# Substitutions in a minibinder against DVU_1374

The target is DVU_1374, a UPF0235 family protein from Desulfovibrionaceae. Its binding site is made mostly of strands and loops, with several positively charged side chains among small and nonpolar ones. Every structure described here is computed, and every effect on binding is a prediction drawn from the modelled interface, not a measurement.

Target sequence: MADRPAYVEAMGDGRWALLVWVQPGAKKDGLAGVADGRLRVRLSAPAVDNKANRGLERYMASLLGVRPARVSVASGQTSRRKRVVIESDAEPDWASLYETMQERNL

Starting binder, 67 residues: MSEEELKERKFQEFLEGNIQMYFNSYLEEKLGISNPSPEQEERVMAAVKEEMRQEFDENYEDYRDDD

This is the structural model for those sequences.
């Protein structure tokens, strides 16, 4: 396993925090790189009625291969800067996020 | 409808759907506050709309319909 990304923090007890910055209302979900210690995420969901938060949870769950119920926005619910907590018995494979960013030819 | 009119319509949809999140982030990130005065609200709203316009124009590919 490569070193843990700067935007990931181990919380202990099978929990992992991702620091993200969101771009809501885009035409498609995607990863837009890393800046200022945060993973930049494009979301197709708009920033109304918690849709962006639910979209972020689902998108990150799909990328990391975990159940959506194990992913939650823990802080920044109304902000572009969000903290996403993942519950997983094993440390998620963070390389999948890097591979996703490379597929966009960023 | 012209391409220019379509782009403007898309921008207004983007603005309407997301303005509150951008506004909150601006307050938090630029000013470090959560309870702005009426004067701060007016100034911040104007700045946020300008930033959203710039972000939309610079990244139009993220918002335009696919061909």
């Amino acid at each position: 396993m490569a070193d843990r990304p700067a935007y990931v923090e181990a919380m202990g007890d099978g929990r992992w925090a991702l620091l993200v910055w969101v771009q809501p209302g885009a035409k498609k979900d995607g990863l837009a790189g890393v800046a200022d210690g945060r993973l930049r995420v494009r979301l197709s969901a708009p920033a109304v009625d918690n849709k962006a938060n639910r979209g972020l949870e689902r998108y990150m769950a799909s990328l990391l291969g975990v159940r959506p119920a194990r992913v939650s926005v823990a802080s920044g619910q109304t902000s572009r800067r969000k903290r996403v907590v993942i519950e997983s018995d094993a440390e998620p494979d963070w390389a999948s996020l890097y591979e996703t960013m490379q597929e966009r030819n960023l | 409808m012209s391409e220019e009119e379509l782009k403007e319509r898309k921008f207004q949809e983007f603005l309407e759907g997301n303005i509150q999140m951008y506004f909150n982030s601006y307050l938090e990130e630029k000013l470090g506050i959560s309870n702005p005065s009426p004067e701060q609200e007016e100034r911040v709203m104007a700045a946020v709309k300008e930033e959203m316009r710039q972000e939309f124009d610079e990244n139009y590919e993220d918002y335009r319909d696919d061909d």

The binder's first helix lies against target P24, A47 and the stretch from T78 to K82. Its second helix and the loop after it reach target Q23, G25 to K27, R42 and R80. Each trial alters the best design so far, initially this starting binder, and is compared with it. All substitutions are in the binder.

## Trial 1: Y63Q

What happens when glutamine replaces Y63 in the second helix?

Predicted affinity falls sharply. The tyrosine hydrogen-bonds to target Q23 and rests against Q23, G25 and A26, whereas the variant cannot be placed on the target with confidence. Glutamine can also form hydrogen bonds, so the result suggests that polarity is not enough without the ring's shape and reach. Y63 stays.

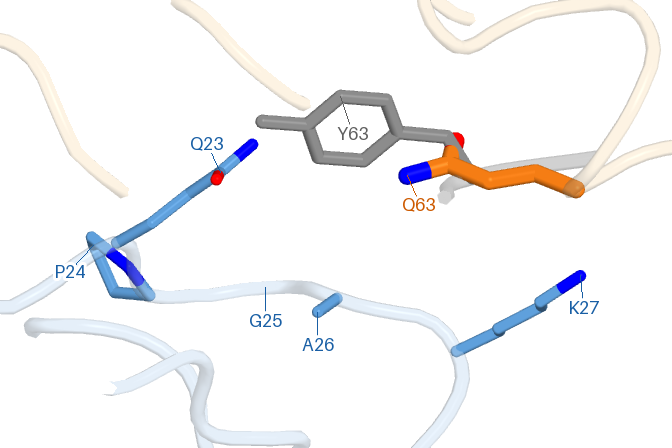
Y63Q near target Q23, G25 and A26, with the old side chain in gray, the new one in orange and target residues in blue. The close-ups each come from a single predicted structure, whose polar contacts are dashed; the text follows the consensus of the predictions, so the two can differ.

## Trial 2: Y22K

How does lysine fare in place of Y22 in the first helix?

It is strongly disfavored by the calculation. The tyrosine lies against target P24 and R80, and with lysine no reliable binding arrangement emerges. Aromatic rings pair well with both proline and arginine. Lysine lacks that flat surface and would bring a positive charge close to R80, either of which could explain the loss. The tyrosine is retained.

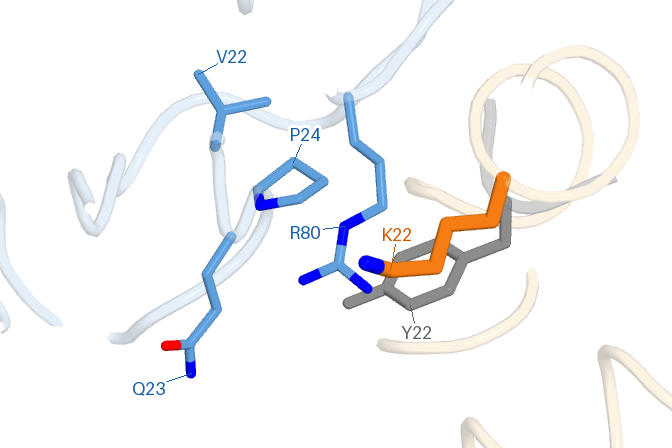
Y22K, laid onto the earlier design's pose, near target P24 and R80.

## Trial 3: D66L

What does leucine do at position 66, in the binder's terminal loop?

Predicted affinity decreases. D66 both touches target K27 and forms a salt bridge with it, a pairing of opposite charges. Leucine keeps the touch but cannot make the bridge, so the charge appears to be what matters here. D66 remains.

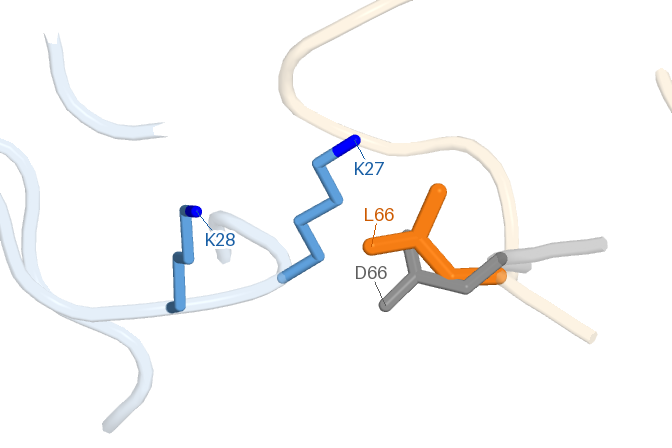
D66L beside target K27 and K28.

## Trial 4: M21I+E28D

How does the first helix respond to M21I+E28D?

The pair is predicted to be harmful. M21 reaches target P24, A47, S79, R80 and K82. The shorter, branched isoleucine keeps A47, S79 and R80 and adds T78, but gives up P24 and K82. Binder E28 hydrogen-bonds to target S79, while aspartate finds no lasting partner. Binder N18 also loses its packing against target A47, and binder S25 its hydrogen bond to target S79.

Both new side chains may simply be too short, though their effects cannot be separated. Neither is kept.

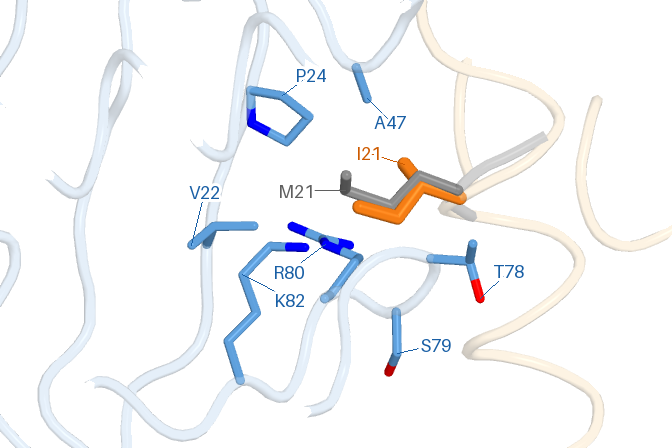
M21I among target P24, A47, T78, S79, R80 and K82.

## Trial 5: N18V+E28S+E29R

What follows from making N18V+E28S+E29R together in the first helix?

Predicted affinity drops steeply. In the starting design, N18 sits against target P24 and A47 and hydrogen-bonds to the A47 backbone. E28 bonds to target S79, and E29 touches target W21 while forming a salt bridge with R81.

The variant's position on the target is uncertain. Valine has no hydrogen-bonding side chain, serine has little reach, and arginine would face a like charge, so any of them could contribute. All three are discarded.

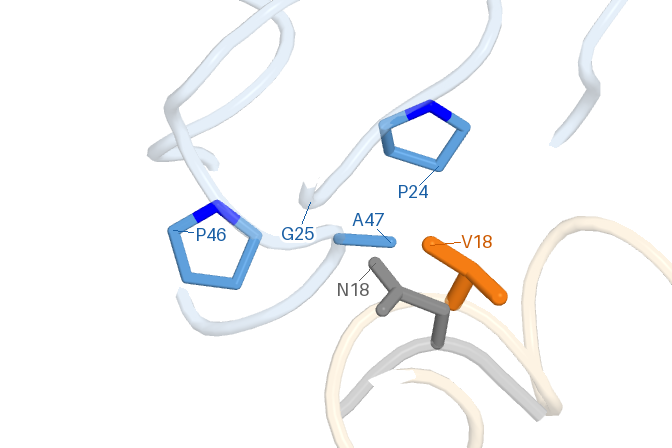
N18V, laid onto the earlier design's pose, near target P24, P46 and A47.

## Trial 6: Y22V+N24Y

What is the effect of Y22V+N24Y, which removes one tyrosine from the first helix and adds another?

The combination is predicted to destabilize the complex greatly. Y22 had covered target P24 and R80, and N24 had touched target T78 and hydrogen-bonded to its backbone. No dependable model of the new complex is obtained. Losing the ring at 22 is a plausible cause, given Y22K, but the added bulk at 24 may also matter. The starting design stands.

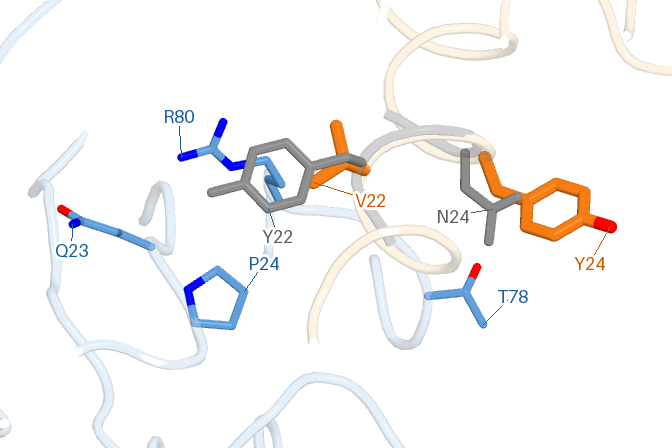
Y22V+N24Y, laid onto the earlier design's pose, near target P24, T78 and R80.

## Trial 7: Y63A

What happens when Y63 is trimmed to alanine?

The calculation heavily disfavors it. A methyl group can neither hydrogen-bond to target Q23 nor cover G25 and A26 as tyrosine does, and the binder no longer has a well-defined placement. Small target residues leave their backbone exposed, and a broad ring probably suits that surface. Alanine is not adopted.

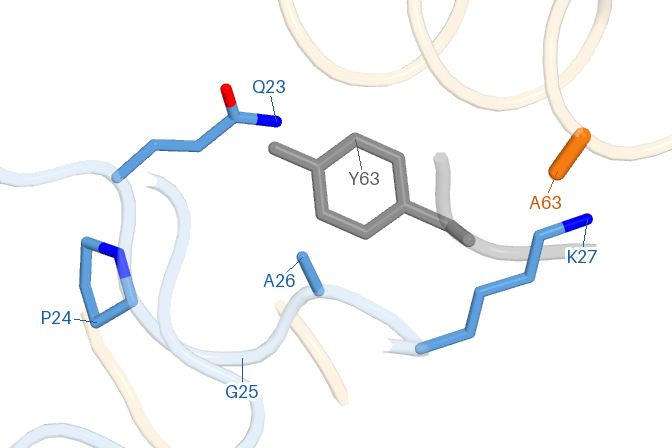
Y63A, laid onto the earlier design's pose, near target Q23, G25 and A26.

## Trial 8: D62V

How does valine compare with D62 in the second helix?

Predicted affinity falls. The aspartate hydrogen-bonds to target Q23 and forms a salt bridge with R42. Valine loses both interactions, although it still touches R42, adds contact with A26 and preserves the backbone hydrogen bond to target K27. Elsewhere, binder E55 gains a hydrogen bond to target Q23, and binder M21 slips off target P24. Nonpolar contact seems a poor exchange for an acid in this polar spot, and D62 stays.

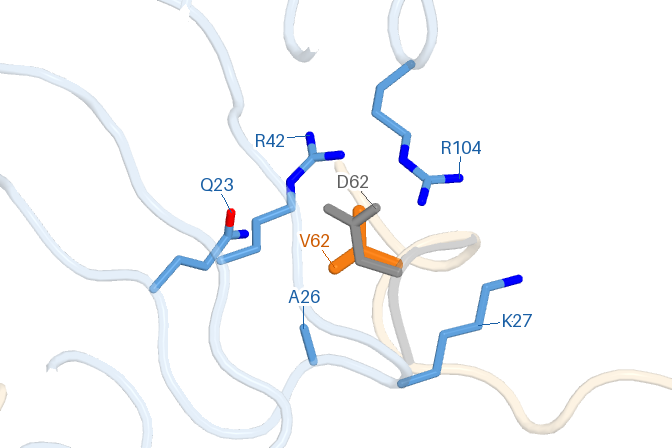
D62V near target Q23, A26, K27 and R42.

## Trial 9: Y22M+E61Y+R64L

What does Y22M+E61Y+R64L do, with a substitution in each helix and one in the terminal loop?

It brings a large decrease in predicted affinity. Beforehand, Y22 meets target P24 and R80, E61 has a backbone hydrogen bond to target K27, and R64 only grazes K27. Afterwards, the modelled arrangement is too uncertain to read contacts from. The result fits a need for the ring at 22, but cannot be assigned to one substitution. None is carried forward.

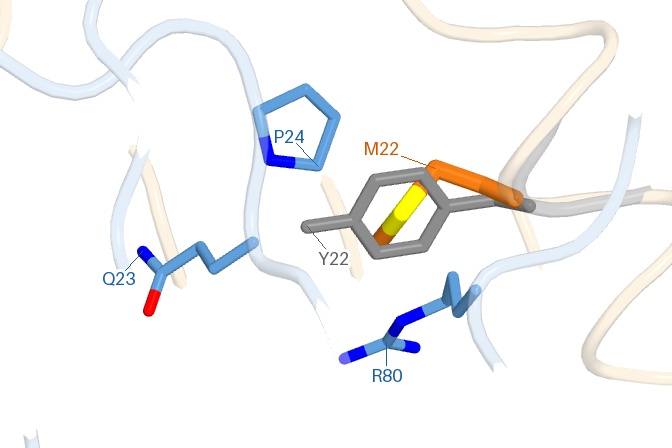
Y22M near target Q23, P24 and R80.

## Trial 10: E28S+Y63L

How does the binder fare with E28S in the first helix and Y63L in the second?

Together they are predicted to be very harmful. They remove the side chains that hydrogen-bond to target S79 and Q23, respectively, and the variant has no trustworthy docking position. Leucine is hydrophobic but neither flat nor able to hydrogen-bond. That could be sufficient, given the earlier trials at 63, although E28S may add to the loss. Both are set aside.

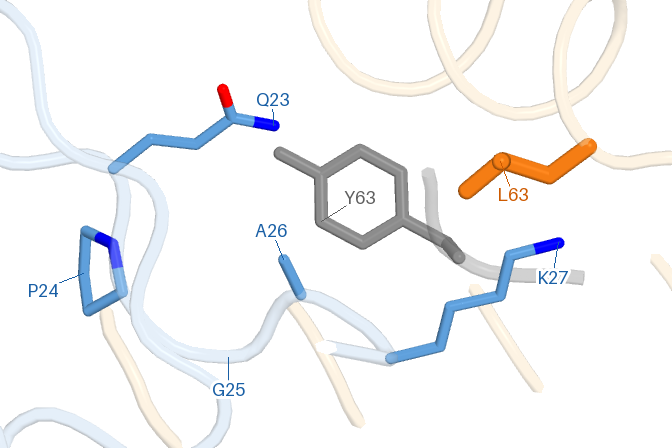
Y63L, laid onto the earlier design's pose, near target Q23, G25 and A26.

## Trial 11: R64V

What happens when valine takes the place of R64 in the terminal loop?

Predicted affinity decreases. Arginine and valine each make only glancing contact with target K27, so the contacts do not explain the difference. The starting binder is still the best design so far.

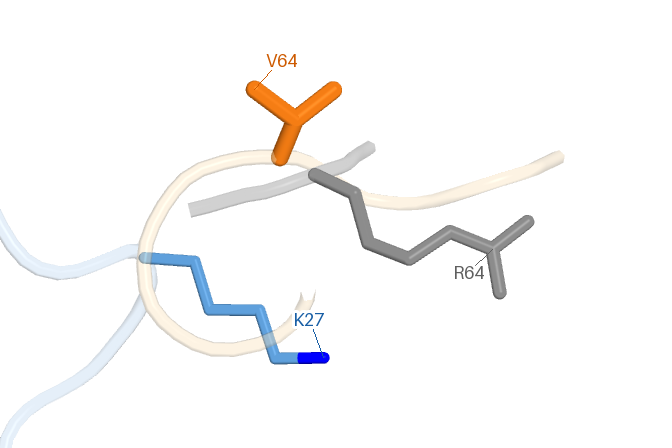
R64V beside target K27.

## Trial 12: G17Q

What does glutamine do in place of G17 in the first helix?

Predicted affinity rises. Glycine makes a backbone hydrogen bond with target A47. In the variant that bond is absent, and glutamine lies against target P46 instead. The added contact may help, as may glutamine's greater tendency to form a helix. G17Q is carried forward in the new best design so far.

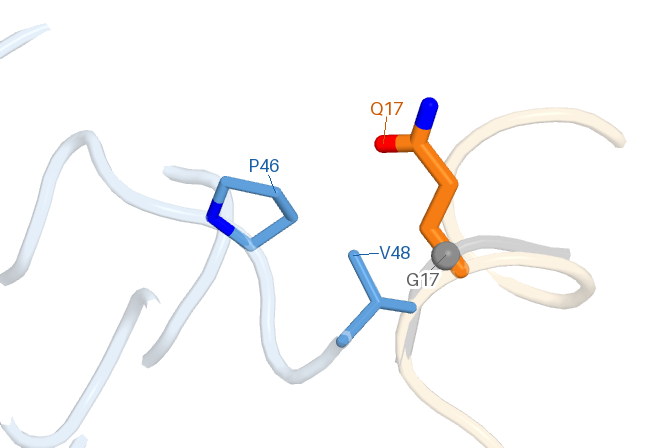
G17Q near target P46 and V48.

## Trial 13: Y63M

How does methionine perform at position 63, now that Q17 is present?

Y63M is predicted to destabilize the complex severely. Tyrosine's contacts with target Q23, G25 and A26 disappear, and methionine makes no persistent ones of its own. Binder E61 and D62 also lose their backbone hydrogen bonds to target K27, and D62 loses its bond to target Q23. The tyrosine therefore seems to hold its neighbors in place as well, and it is kept.

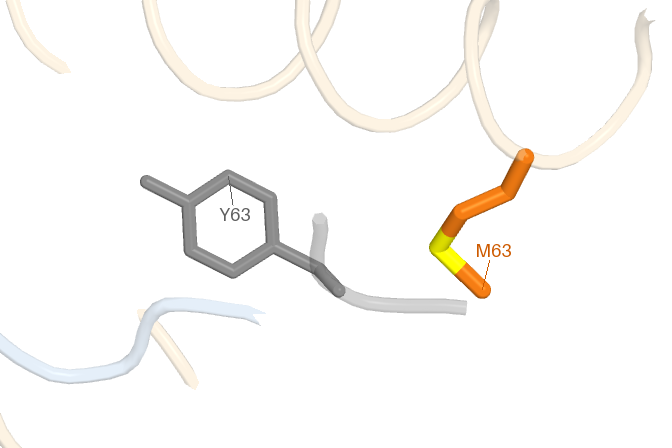
Y63M, with the old binder laid onto the new pose and no target residue close enough to be drawn.

## Trial 14: E55D+D62Y

What comes of E55D+D62Y in the second helix?

Predicted affinity falls a long way. E55 had formed a salt bridge with target R80, while D62 had touched target R42 and hydrogen-bonded to Q23 and the K27 backbone. The variant's binding geometry is unresolved. Aspartate may be too short to reach R80, and tyrosine replaces a small acid with a bulky neutral ring. The trial cannot distinguish these causes, and neither substitution is kept.

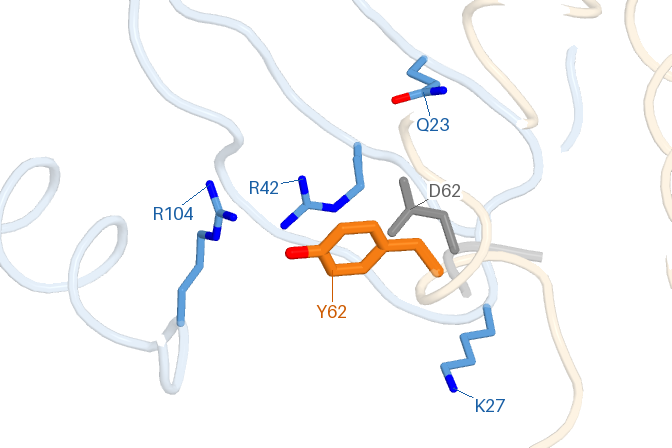
D62Y near target Q23, K27 and R42.

## Trial 15: S25T+R64A

What is the result of pairing S25T in the first helix with R64A in the terminal loop?

The pair is favored by the calculation. Threonine preserves serine's hydrogen bonds to target S79 and the R80 backbone, along with its packing against R80, and adds contact with target W21. Alanine, like arginine, only brushes target K27. Binder M21 loses contact with target K82.

Adding a methyl group while keeping the hydroxyl is an appealing explanation, but R64A is not tested alone and may contribute. Both join G17Q in the best design so far.

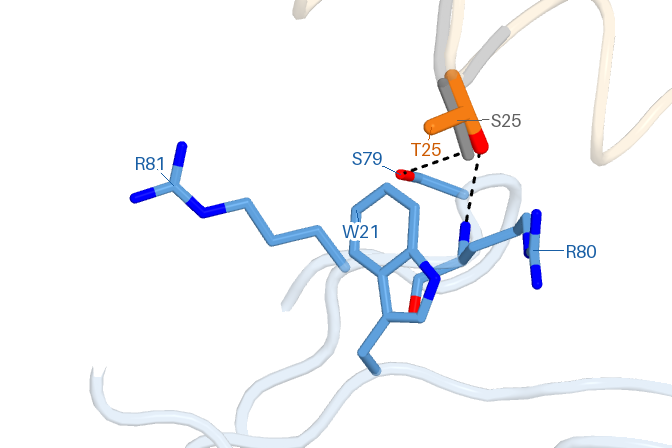
S25T among target W21, S79, R80 and R81.

## Trial 16: F14H+N24G+E39A

How does the design respond to F14H+N24G in the first helix together with E39A in the second?

Predicted affinity increases. F14 skims target P24, and histidine skims P24 and G25. Glycine gives up N24's hydrogen bond to target T78 and retains only faint contact there. Position 39 has no consistent target partner before or after.

The new contacts appear elsewhere: binder Q17 forms a backbone hydrogen bond with target A47, binder N18 meets target P46, and binder M21 meets target V22. The first helix may be settling differently, though no single substitution can be credited. All three are carried forward.

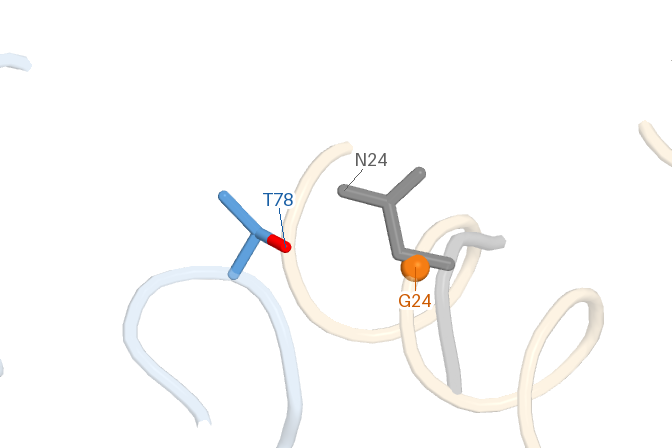
N24G beside target T78.

## Trial 17: Y63W

What happens with tryptophan, another aromatic residue, at position 63?

Predicted affinity decreases dramatically. Tyrosine's hydrogen bond to target Q23 and its close packing give way to weak contact along target Q23 to A26. Hydrogen bonds from binder Q17 to target A47, E61 to target K27 and D62 to target Q23 are lost too. Aromatic character alone is evidently insufficient, and tyrosine's size and hydroxyl placement probably matter. Y63 remains.

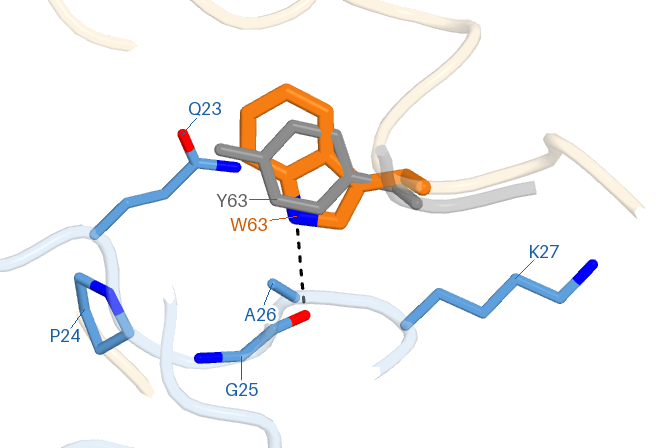
Y63W near target Q23, P24, G25 and A26.

## Trial 18: E16K+E55R+E61D

What is the effect of changing three helical glutamates with E16K+E55R+E61D?

The calculation strongly disfavors the set. E16 had only marginal contact with target V48, E55 had its salt bridge with target R80, and E61 had a backbone hydrogen bond to target K27. The variant cannot be reliably positioned. Repulsion between the new R55 and target R80 is a likely contributor, but is not isolated. These substitutions are dropped.

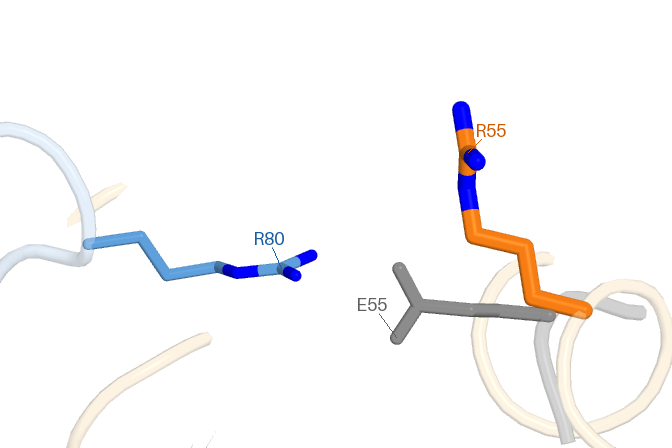
E55R, laid onto the earlier design's pose, beside target R80.

## The final design

The best design overall comes from trial 16 and carries F14H+G17Q+N24G+S25T+E39A+R64A. Its predicted affinity is far higher than that of the starting binder, and its interface is modelled with confidence.

Final sequence: MSEEELKERKFQEHLEQNIQMYFGTYLEEKLGISNPSPAQEERVMAAVKEEMRQEFDENYEDYADDD

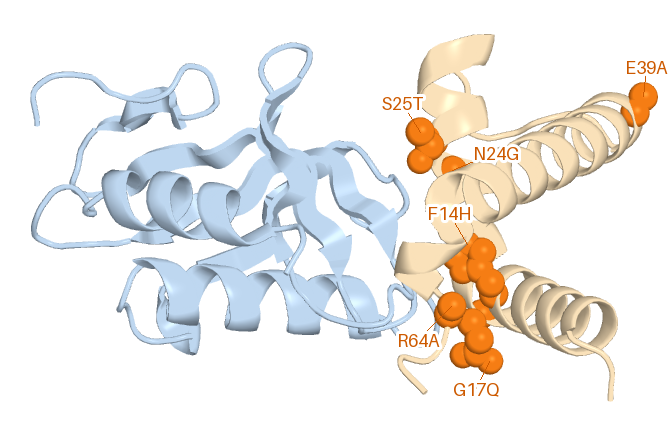
The whole final complex, with the target in pale blue, the binder in pale orange and the side chains that differ from the start as orange spheres.

## What this target wants from a binder

The predictions favor tyrosine at binder positions 22 and 63. Y22 covers target P24 and R80, while Y63 lies along target Q23, G25 and A26 and hydrogen-bonds to Q23. Every variant that replaces either fares far worse in the calculation, even with tryptophan at 63.

They also favor acids facing the target's basic and polar groups. Binder D62 sits by target Q23 and R42, and binder D66 pairs with target K27, each supported by a single substitution. Binder E29, E55 and E28 meet target R81, R80 and S79, respectively, though their evidence comes from combined changes. The backbone of binder positions 61 and 62 holds target K27.

Along the first helix, the favored design has glutamine at 17, whose backbone bonds to target A47 and V48, and asparagine at 18, bonding to the A47 backbone. A long, flexible methionine at 21 spans target P24, A47 and R80, and threonine at 25 touches target W21 while bonding to the R80 backbone. The hydrogen bond from binder N24 appears dispensable.

The predictions argue against replacing either tyrosine, exchanging D62 or D66 for nonpolar residues, or putting valine at 64. More tentatively, they discourage shortening the side chains at 21, 28 and 55, and placing positive charges opposite target R80 and R81.